Recognition of a Desulfurella copper chaperone by an antibody Fv

A small protein surface that mixes strand, loop and helix poses a problem of matching. Its polar groups give up water when a partner covers them and need something in return, while its nonpolar groups call for side chains of a complementary shape. Here the surface belonged to a copper chaperone from Desulfurella, and the binder was an antibody Fv, examined as a ranked series of variants.

Target sequence: MRVYVSGMSCQHCKIAVEKAFLAIEGVESVNVNLEDAYADVILKSKVEDKKFSDALVDTAYEVVKIEK

Starting design: VH: QVQLVQSGAEVKKPGASVKVSCKASGYSIANSVIHWVRQAPGQGLEWMGYIDRRFDHTKYHQNFKDRVTMTRDTSISTAYMELSRLRSDDTAVYYCARPDPDNPDVDAFAYWGQGTTVTVSS VL: DIVMSQSPSSLSASVGDRVTITCKSSQSLDPEEAGVSLLAWYQQKPGKSPKLLIYWASNRLSGVPDRFSGSGSGTDFTLTISSLQPEDFATYYCQQSLSLYTFGQGTKLEIK

Predicted starting complex, target first:
Amino acid sequence: MRVYVSGMSCQHCKIAVEKAFLAIEGVESVNVNLEDAYADVILKSKVEDKKFSDALVDTAYEVVKIEK
Amino acid sequence: QVQLVQSGAEVKKPGASVKVSCKASGYSIANSVIHWVRQAPGQGLEWMGYIDRRFDHTKYHQNFKDRVTMTRDTSISTAYMELSRLRSDDTAVYYCARPDPDNPDVDAFAYWGQGTTVTVSS
Amino acid sequence: DIVMSQSPSSLSASVGDRVTITCKSSQSLDPEEAGVSLLAWYQQKPGKSPKLLIYWASNRLSGVPDRFSGSGSGTDFTLTISSLQPEDFATYYCQQSLSLYTFGQGTKLEIK
Repeated sequence: MRVYVSGMSCQHCKIAVEKAFLAIEGVESVNVNLEDAYADVILKSKVEDKKFSDALVDTAYEVVKIEK
Repeated sequence: QVQLVQSGAEVKKPGASVKVSCKASGYSIANSVIHWVRQAPGQGLEWMGYIDRRFDHTKYHQNFKDRVTMTRDTSISTAYMELSRLRSDDTAVYYCARPDPDNPDVDAFAYWGQGTTVTVSS
Repeated sequence: DIVMSQSPSSLSASVGDRVTITCKSSQSLDPEEAGVSLLAWYQQKPGKSPKLLIYWASNRLSGVPDRFSGSGSGTDFTLTISSLQPEDFATYYCQQSLSLYTFGQGTKLEIK
């Protein structure tokens, strides 16, 4: 699945988003593309879309769109 | 090189709206987040929000959330900030700002427009 | 919002002086595992836009004179001007970028 995220403008931003999404139960891997502003997420079990938005609460980052 | 040129000074009455433009040259705004920051006379800097390079997604500071709209037209490399229901304490210089296009990993405002003075008076 | 407090609010100094300005945040600006502090310093002259000097607490932007240096981590940061020049009389702002964006209230540096 592909999660589009706003506010990612730096390498630290990439690491922070990858770590936040990897902490979600059921997420196997996360690969952020800074240039195109998305994270490619591989799941090992079903995860509600809301979990990704919740992972970025209180950050400068925001989930804009999820494509499956 | 990279230059942000803003629209001219505005004088408004309370209750009106203002729309400030910020035109980029040397780089396209399609590739960067554009931030808006204001500064009241004799005061510090206040971040208002941004418009992202993808999906025209916006994030606003809570103090402006119900009165500000940020948009852009990438075909003319121009960003806009509109503030409605103006009051006298909205009198300020309004800046657009962006990260360094040659160092996109840094989330700091390397380039600033020249500022637009907005005066709100009865 | 993360509150940014600068000290002093203003100071007077002479050309050639060494000047130190401090900035304190209400919470750590050191994101876990990043190895950087999300703190920037700006210079602003009257009637002009702010100018970025320092990012990540200590990284000088290209073209900024080496008399400007930044240091600190966590909640406590400093900007140092090692030998003050006439063009350095300005207001200086710190800014955090960990949780949205907040500026310090500014430090006005004046000629003595």

Residues are numbered sequentially along each chain, not by an antibody convention. All structures and changes in binding were computed, and none was measured.

Round 1. The heavy-chain substitution D52I, in CDR-H2, was predicted to diminish binding relative to the starting design. It exchanged a small carboxylate for a branched hydrocarbon. Neither antibody could be placed reliably on the target, so no contact could account for the difference, and the start remained the working design.

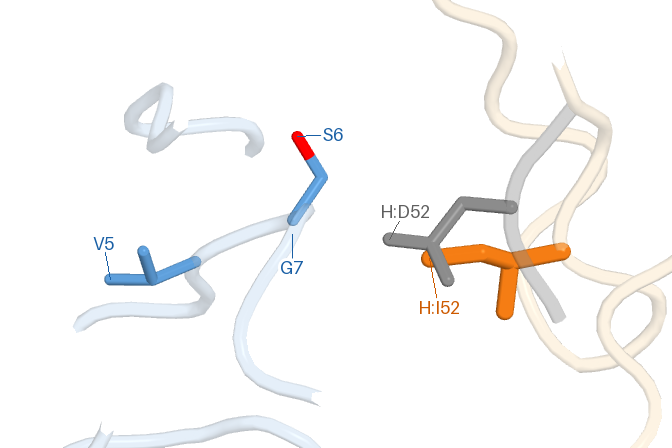
Heavy-chain D52I, with the old side chain in gray, the new one in orange, and target Val5, Ser6 and Gly7 in blue. Throughout, dashed lines are the polar contacts of just the one model drawn; the discussion ignores those that don't recur across predictions.

Round 2. Heavy-chain D52Q was predicted to destabilize the complex. Glutamine kept the position polar while lengthening the side chain and removing its charge. The binding geometry was again too uncertain to support an explanation, and Asp52 stayed.

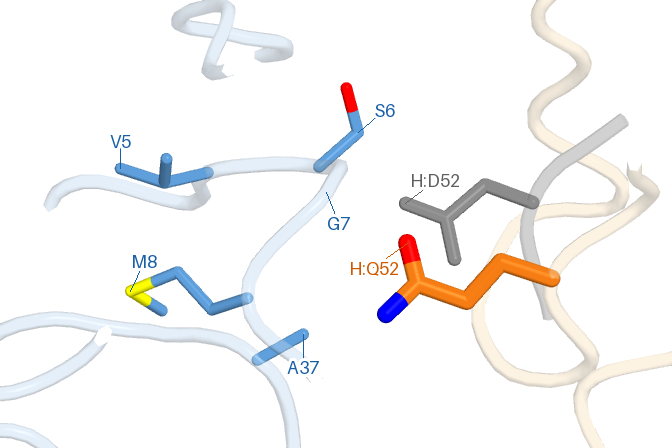
Heavy-chain D52Q beside target Val5, Ser6, Gly7, Met8 and Ala37.

Round 3. Heavy-chain F55V, in the same loop, was predicted to stabilize the complex and entered the working design. The antibody now took up a well-defined position, with Val55 resting against target Tyr4, Ser6 and Val64. A compact, branched side chain may have fitted this strand surface more easily than a phenyl ring, although the earlier geometry was too uncertain for a direct comparison.

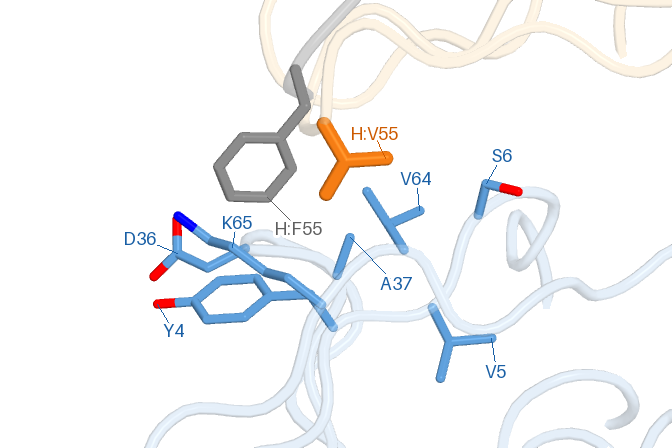
Heavy-chain F55V with target residues including Tyr4, Ser6 and Val64.

Round 4. In CDR-L1, light-chain P31F was predicted to boost binding and was carried forward. Proline had made no persistent contact, whereas phenylalanine lay against His12, Ile15 and Ala16 on a target helix. Heavy-chain Asp107 also came to touch target His12 and hydrogen-bond to it. The ring probably covered nonpolar helix surface that proline could not reach, and it may have helped to seat the histidine against its polar partner.

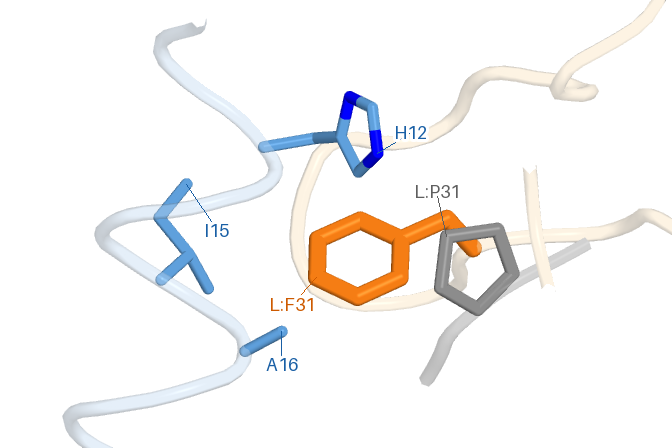
Light-chain P31F near target His12, Ile15 and Ala16, with the old binder laid onto the new pose.

Round 5. Heavy-chain Y50W was predicted to destabilize the complex severely. Tyr50, in CDR-H2, had lain against target Ser6 and Gly7 while hydrogen-bonding to Ser6 and the backbone of Ala60. Tryptophan preserved the packing but lost those bonds. Heavy-chain Lys59 also left target Ala60, and light-chain Ser99 lost its bond to the backbone of target Asp58, although heavy-chain His57 gained one to Ser6. The larger ring, lacking a hydroxyl, apparently disturbed a closely fitted polar network. Tyr50 was retained.

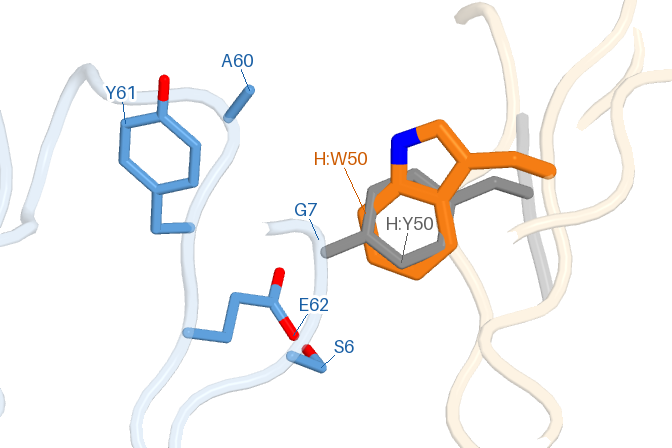
Heavy-chain Y50W beside target Ser6, Gly7, Ala60, Tyr61 and Glu62.

Round 6. A predicted boost in binding followed heavy-chain R53A, which joined the working design. Neither arginine nor alanine at this CDR-H2 position made lasting contact with the target, so the contacts did not explain the gain. An indirect effect on loop conformation or charge was possible.

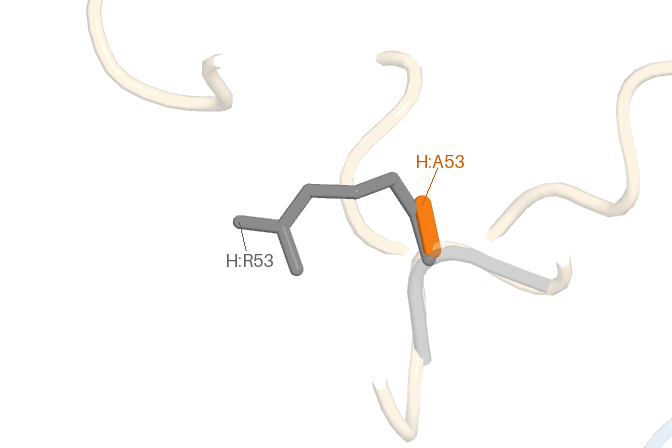
Heavy-chain R53A, with no target residue close enough to be drawn.

Round 7. Light-chain A34L was predicted to stabilize the complex and was adopted. Alanine had only grazed target Ile15, but leucine extended from CDR-L1 to meet Gln11, His12 and Ile15. The backbone of light-chain Ser97 gained a hydrogen bond to target His12, while light-chain Glu33 lost its packing against target Lys19. The longer aliphatic side chain probably filled space along the helix that a methyl group had left open.

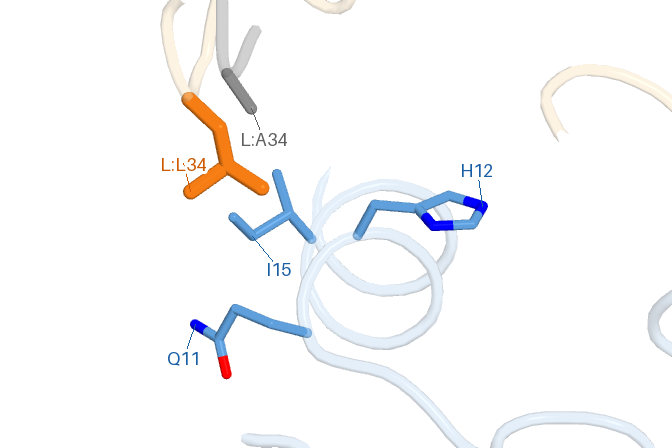
Light-chain A34L with target Gln11, His12 and Ile15.

Round 8. At the same position, light-chain L34Y was predicted to diminish binding. Tyrosine touched target Gln11, His12 and Ile15, as leucine had. However, the bond from the light-chain Ser97 backbone to His12 disappeared, while light-chain Ser99 gained one to the backbone of target Asp58. The rigid ring may have altered how the light chain sat on the helix without engaging any more of it. The working design kept Leu34.

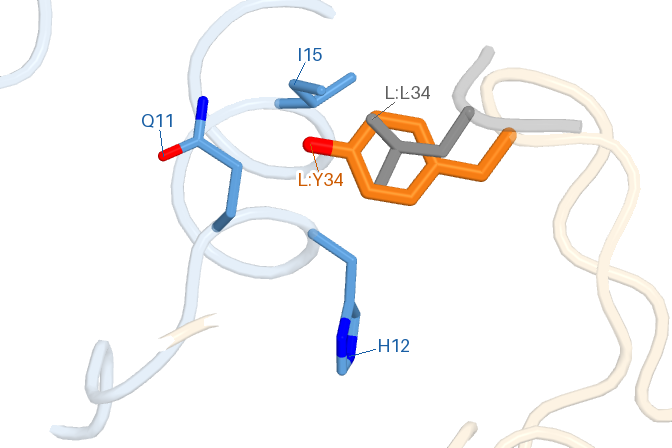
Light-chain L34Y with target Gln11, His12 and Ile15.

Round 9. Heavy-chain D107P, in CDR-H3, left predicted binding essentially unchanged. Aspartate had contacted target Cys10 and His12 and hydrogen-bonded to the histidine, whereas proline only rested against His12. The bond may have been worth little after the cost of stripping water from a carboxylate, or the rigidity of proline may have offset its loss. Asp107 remained in place.

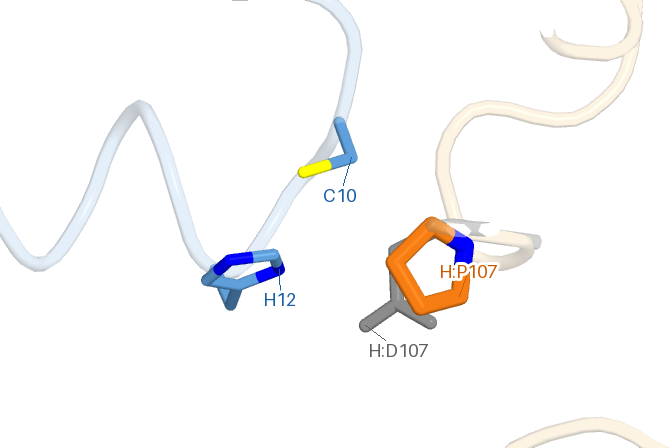
Heavy-chain D107P beside target Cys10 and His12.

Round 10. With heavy-chain Y50T, the complex was predicted to be destabilized. Tyrosine had touched target Ser6 and Gly7 and bonded to the Ser6 side chain and the backbones of Ser6 and Ala60, but threonine maintained no contact. Heavy-chain Val33 also lost its packing against target Gly7, as did heavy-chain Lys59 against Ala60 and Glu62. A hydroxyl on so short a side chain presumably could not span the gap, and the substitution was set aside.

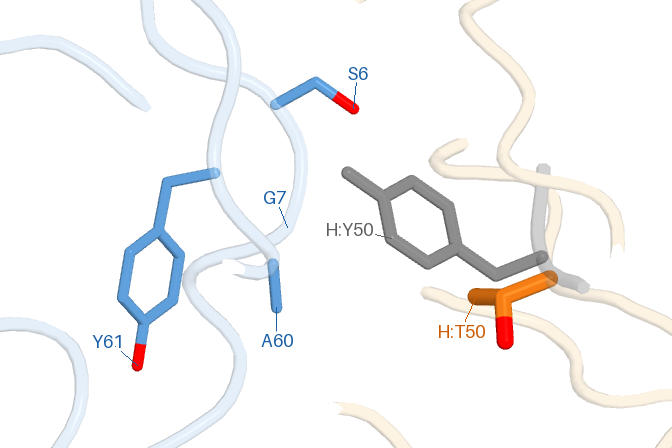
Heavy-chain Y50T with target Ser6, Gly7, Ala60 and Tyr61.

Round 11. Heavy-chain P104R had no appreciable effect on the predicted stability of the complex. Like proline, arginine touched target Cys10 and formed a backbone-to-backbone hydrogen bond with Gln11. It also reached target Leu34 and bonded to the Ser9 backbone, while light-chain Leu34 lost contact with target Gln11. That loss, together with the cost of ordering a flexible side chain, may have cancelled the additions. CDR-H3 kept Pro104.

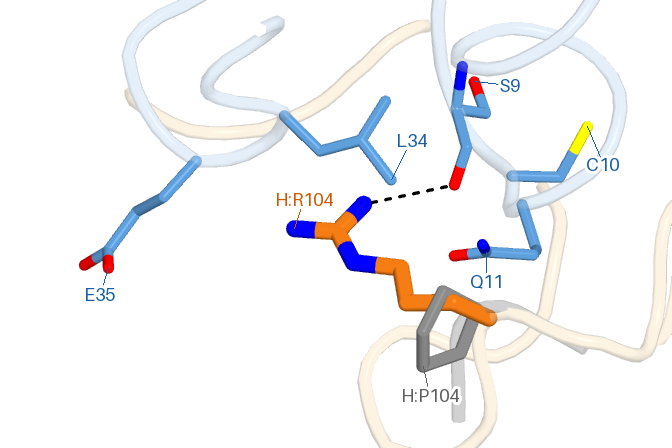
Heavy-chain P104R among target Ser9, Cys10, Gln11, Leu34 and Glu35.

Round 12. Light-chain E33F was predicted neither to boost nor to diminish binding noticeably. Glutamate had touched target Ile15 and formed a salt bridge with Lys19. Phenylalanine lay against both residues, and light-chain Leu34 parted from target Gln11. Nonpolar contact seemed to substitute about evenly for the ion pair, an interaction that often contributes little when exposed to water. Glu33 was kept.

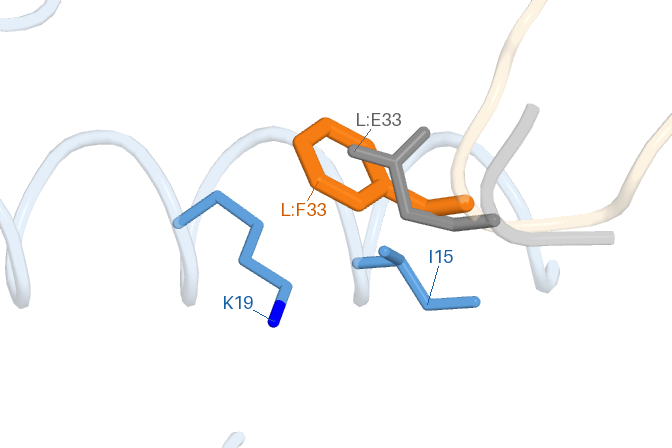
Light-chain E33F beside target Ile15 and Lys19.

Round 13. Light-chain F31G was predicted to diminish binding sharply. Where phenylalanine had covered target His12, Ile15 and Ala16, glycine scarcely reached His12. The histidine also lost its packing and hydrogen bond with heavy-chain Asp107, and its bond to the light-chain Ser97 backbone. These losses suggested that the ring supported an arrangement involving both chains, although glycine may also have loosened the loop. Phe31 stayed in the working design.

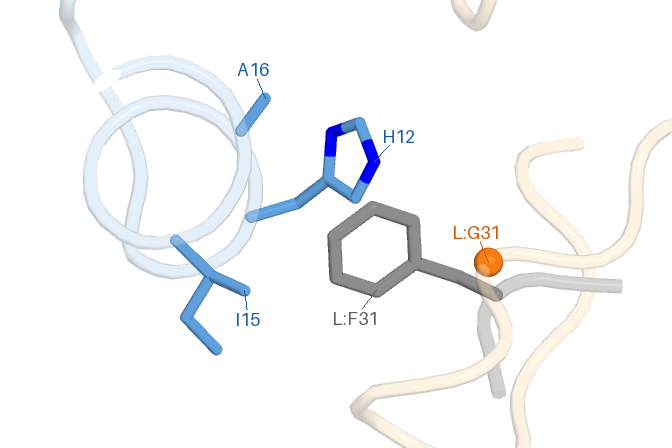
Light-chain F31G with target His12, Ile15 and Ala16.

Round 14. Diminished binding was predicted for heavy-chain Y50L. Leucine merely brushed target Ser6 and could make none of tyrosine's hydrogen bonds to Ser6 and Ala60. As with threonine, heavy-chain Val33 lost its packing against target Gly7, and heavy-chain Lys59 against Ala60 and Glu62. Nonpolar bulk alone appeared insufficient at a position facing polar groups, and Tyr50 was retained.

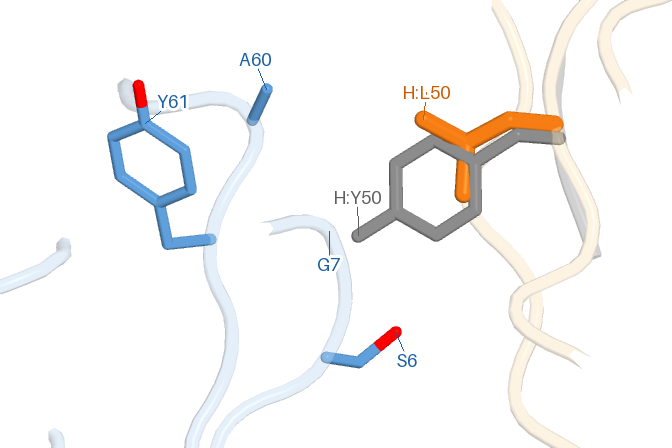
Heavy-chain Y50L beside target Ser6, Gly7, Ala60 and Tyr61.

Round 15. Light-chain E33D was predicted to leave the complex about as stable as before. The shorter acid preserved both the contact with target Ile15 and the salt bridge to Lys19, and it added packing against the lysine. Taken with the phenylalanine variant, this suggested a position tolerant of changes in length and charge. The working design continued with Glu33.

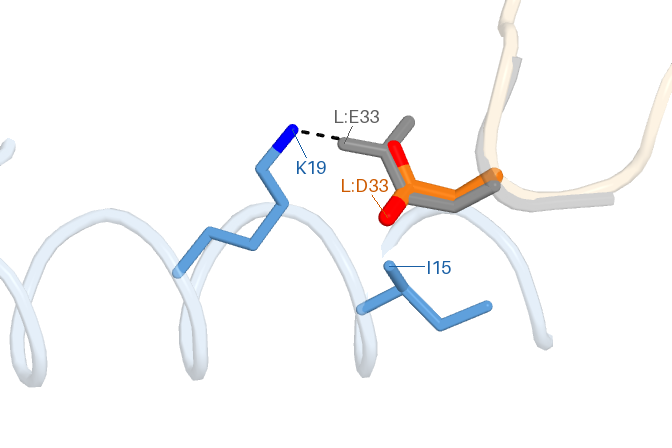
Light-chain E33D beside target Ile15 and Lys19.

Round 16. Heavy-chain D52S was predicted to destabilize the complex. Serine still touched target Ser6 but lacked aspartate's hydrogen bond to the Gly7 backbone. Nearby, heavy-chain Arg54 gave up its bonds to the backbones of target Met8 and Leu34 for contact and a salt bridge with Asp36. The carboxylate of Asp52 may therefore have both held the target loop and oriented the neighboring arginine. The substitution was not kept.

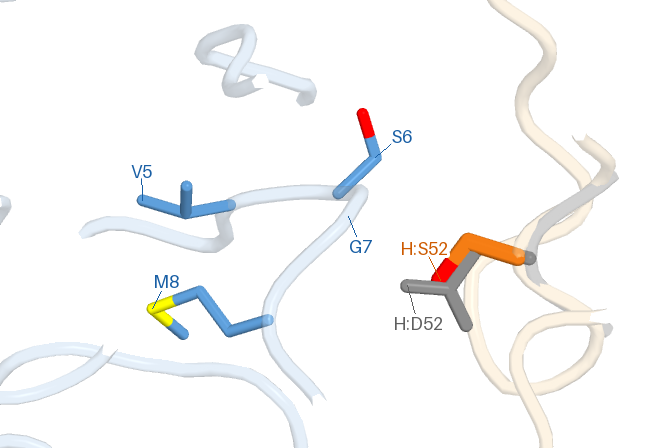
Heavy-chain D52S with target Val5, Ser6, Gly7 and Met8.

Round 17. For heavy-chain D107L, the prediction was greatly diminished binding. Leucine touched target Cys13 as well as Cys10 and His12, but it lost the hydrogen bond to the histidine. Heavy-chain Val33 separated from target Ser9, heavy-chain Pro104 from Cys10, and light-chain Leu34 from Gln11. Since proline had forfeited the same bond without penalty, the likelier cause was leucine's bulk pushing neighboring surfaces apart. Asp107 was retained.

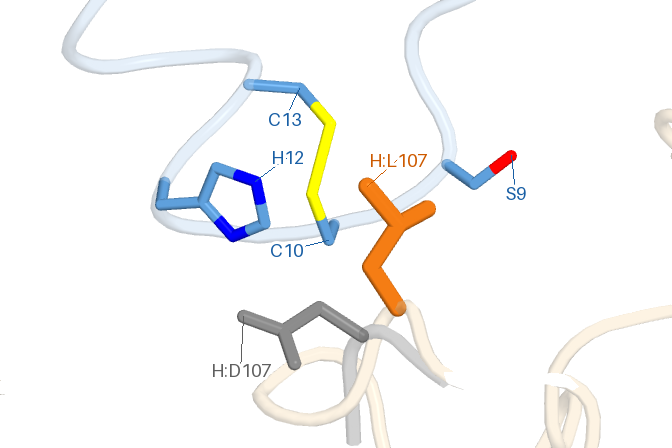
Heavy-chain D107L among target Ser9, Cys10, His12 and Cys13.

Round 18. Heavy-chain D52P was predicted to destabilize the complex greatly. Proline kept neither aspartate's contact with target Ser6 nor its bond to the Gly7 backbone, and the antibody shifted on the target. Heavy-chain Val33 left target Gly7 and Ser9, while heavy-chain Ala53 met Glu35. Heavy-chain Tyr50 exchanged its bond to the target backbone at Ser6 for one at Met8 and came against Ser9. Besides removing the carboxylate, proline may have distorted CDR-H2. The working design was unchanged.

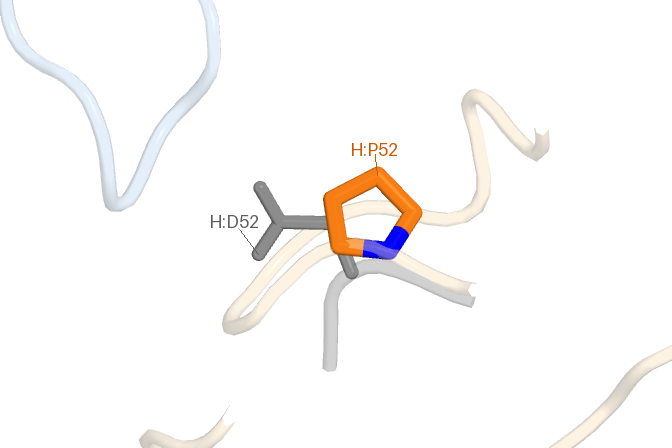
Heavy-chain D52P, with the old binder laid onto the new pose and no target residue close enough to be drawn.

The best design of the series carried heavy-chain R53A and F55V together with light-chain P31F and A34L. It was predicted to bind far better than the start, and its interface was modelled with confidence.

Final design: VH: QVQLVQSGAEVKKPGASVKVSCKASGYSIANSVIHWVRQAPGQGLEWMGYIDARVDHTKYHQNFKDRVTMTRDTSISTAYMELSRLRSDDTAVYYCARPDPDNPDVDAFAYWGQGTTVTVSS VL: DIVMSQSPSSLSASVGDRVTITCKSSQSLDFEELGVSLLAWYQQKPGKSPKLLIYWASNRLSGVPDRFSGSGSGTDFTLTISSLQPEDFATYYCQQSLSLYTFGQGTKLEIK

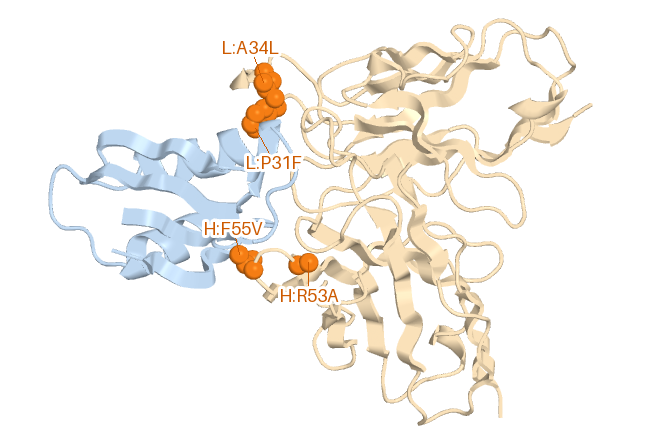
The final complex, with the target in pale blue, the binder in pale orange, and the side chains that differ from the start as orange spheres.

On the target's strands and adjoining loops, the predictions favored precisely placed polar groups from CDR-H2. Heavy-chain position 50 called for tyrosine, whose reach and hydroxyl seemed suited to linking target Ser6 and Ala60, and position 52 called for aspartate, which bonded to the Gly7 backbone. Every replacement tried at either position diminished predicted binding, most severely tryptophan at 50 and proline at 52. A compact valine was preferred to phenylalanine at heavy-chain 55, and alanine to arginine at 53, the latter for no reason evident in the contacts.

On the helix bearing target His12 and Ile15, the predictions favored nonpolar cover of the appropriate size: phenylalanine at light-chain 31 rather than proline or glycine, and leucine at light-chain 34 rather than alanine or tyrosine. Light-chain 33 and heavy-chain 104 tolerated the alternatives tried, while heavy-chain 107 accepted aspartate or proline but not leucine. Overall, the favored binder covered the helix, preserved the CDR-H2 hydrogen bonds to the target's backbone, and avoided added bulk at heavy-chain 107, beside the target's cysteines.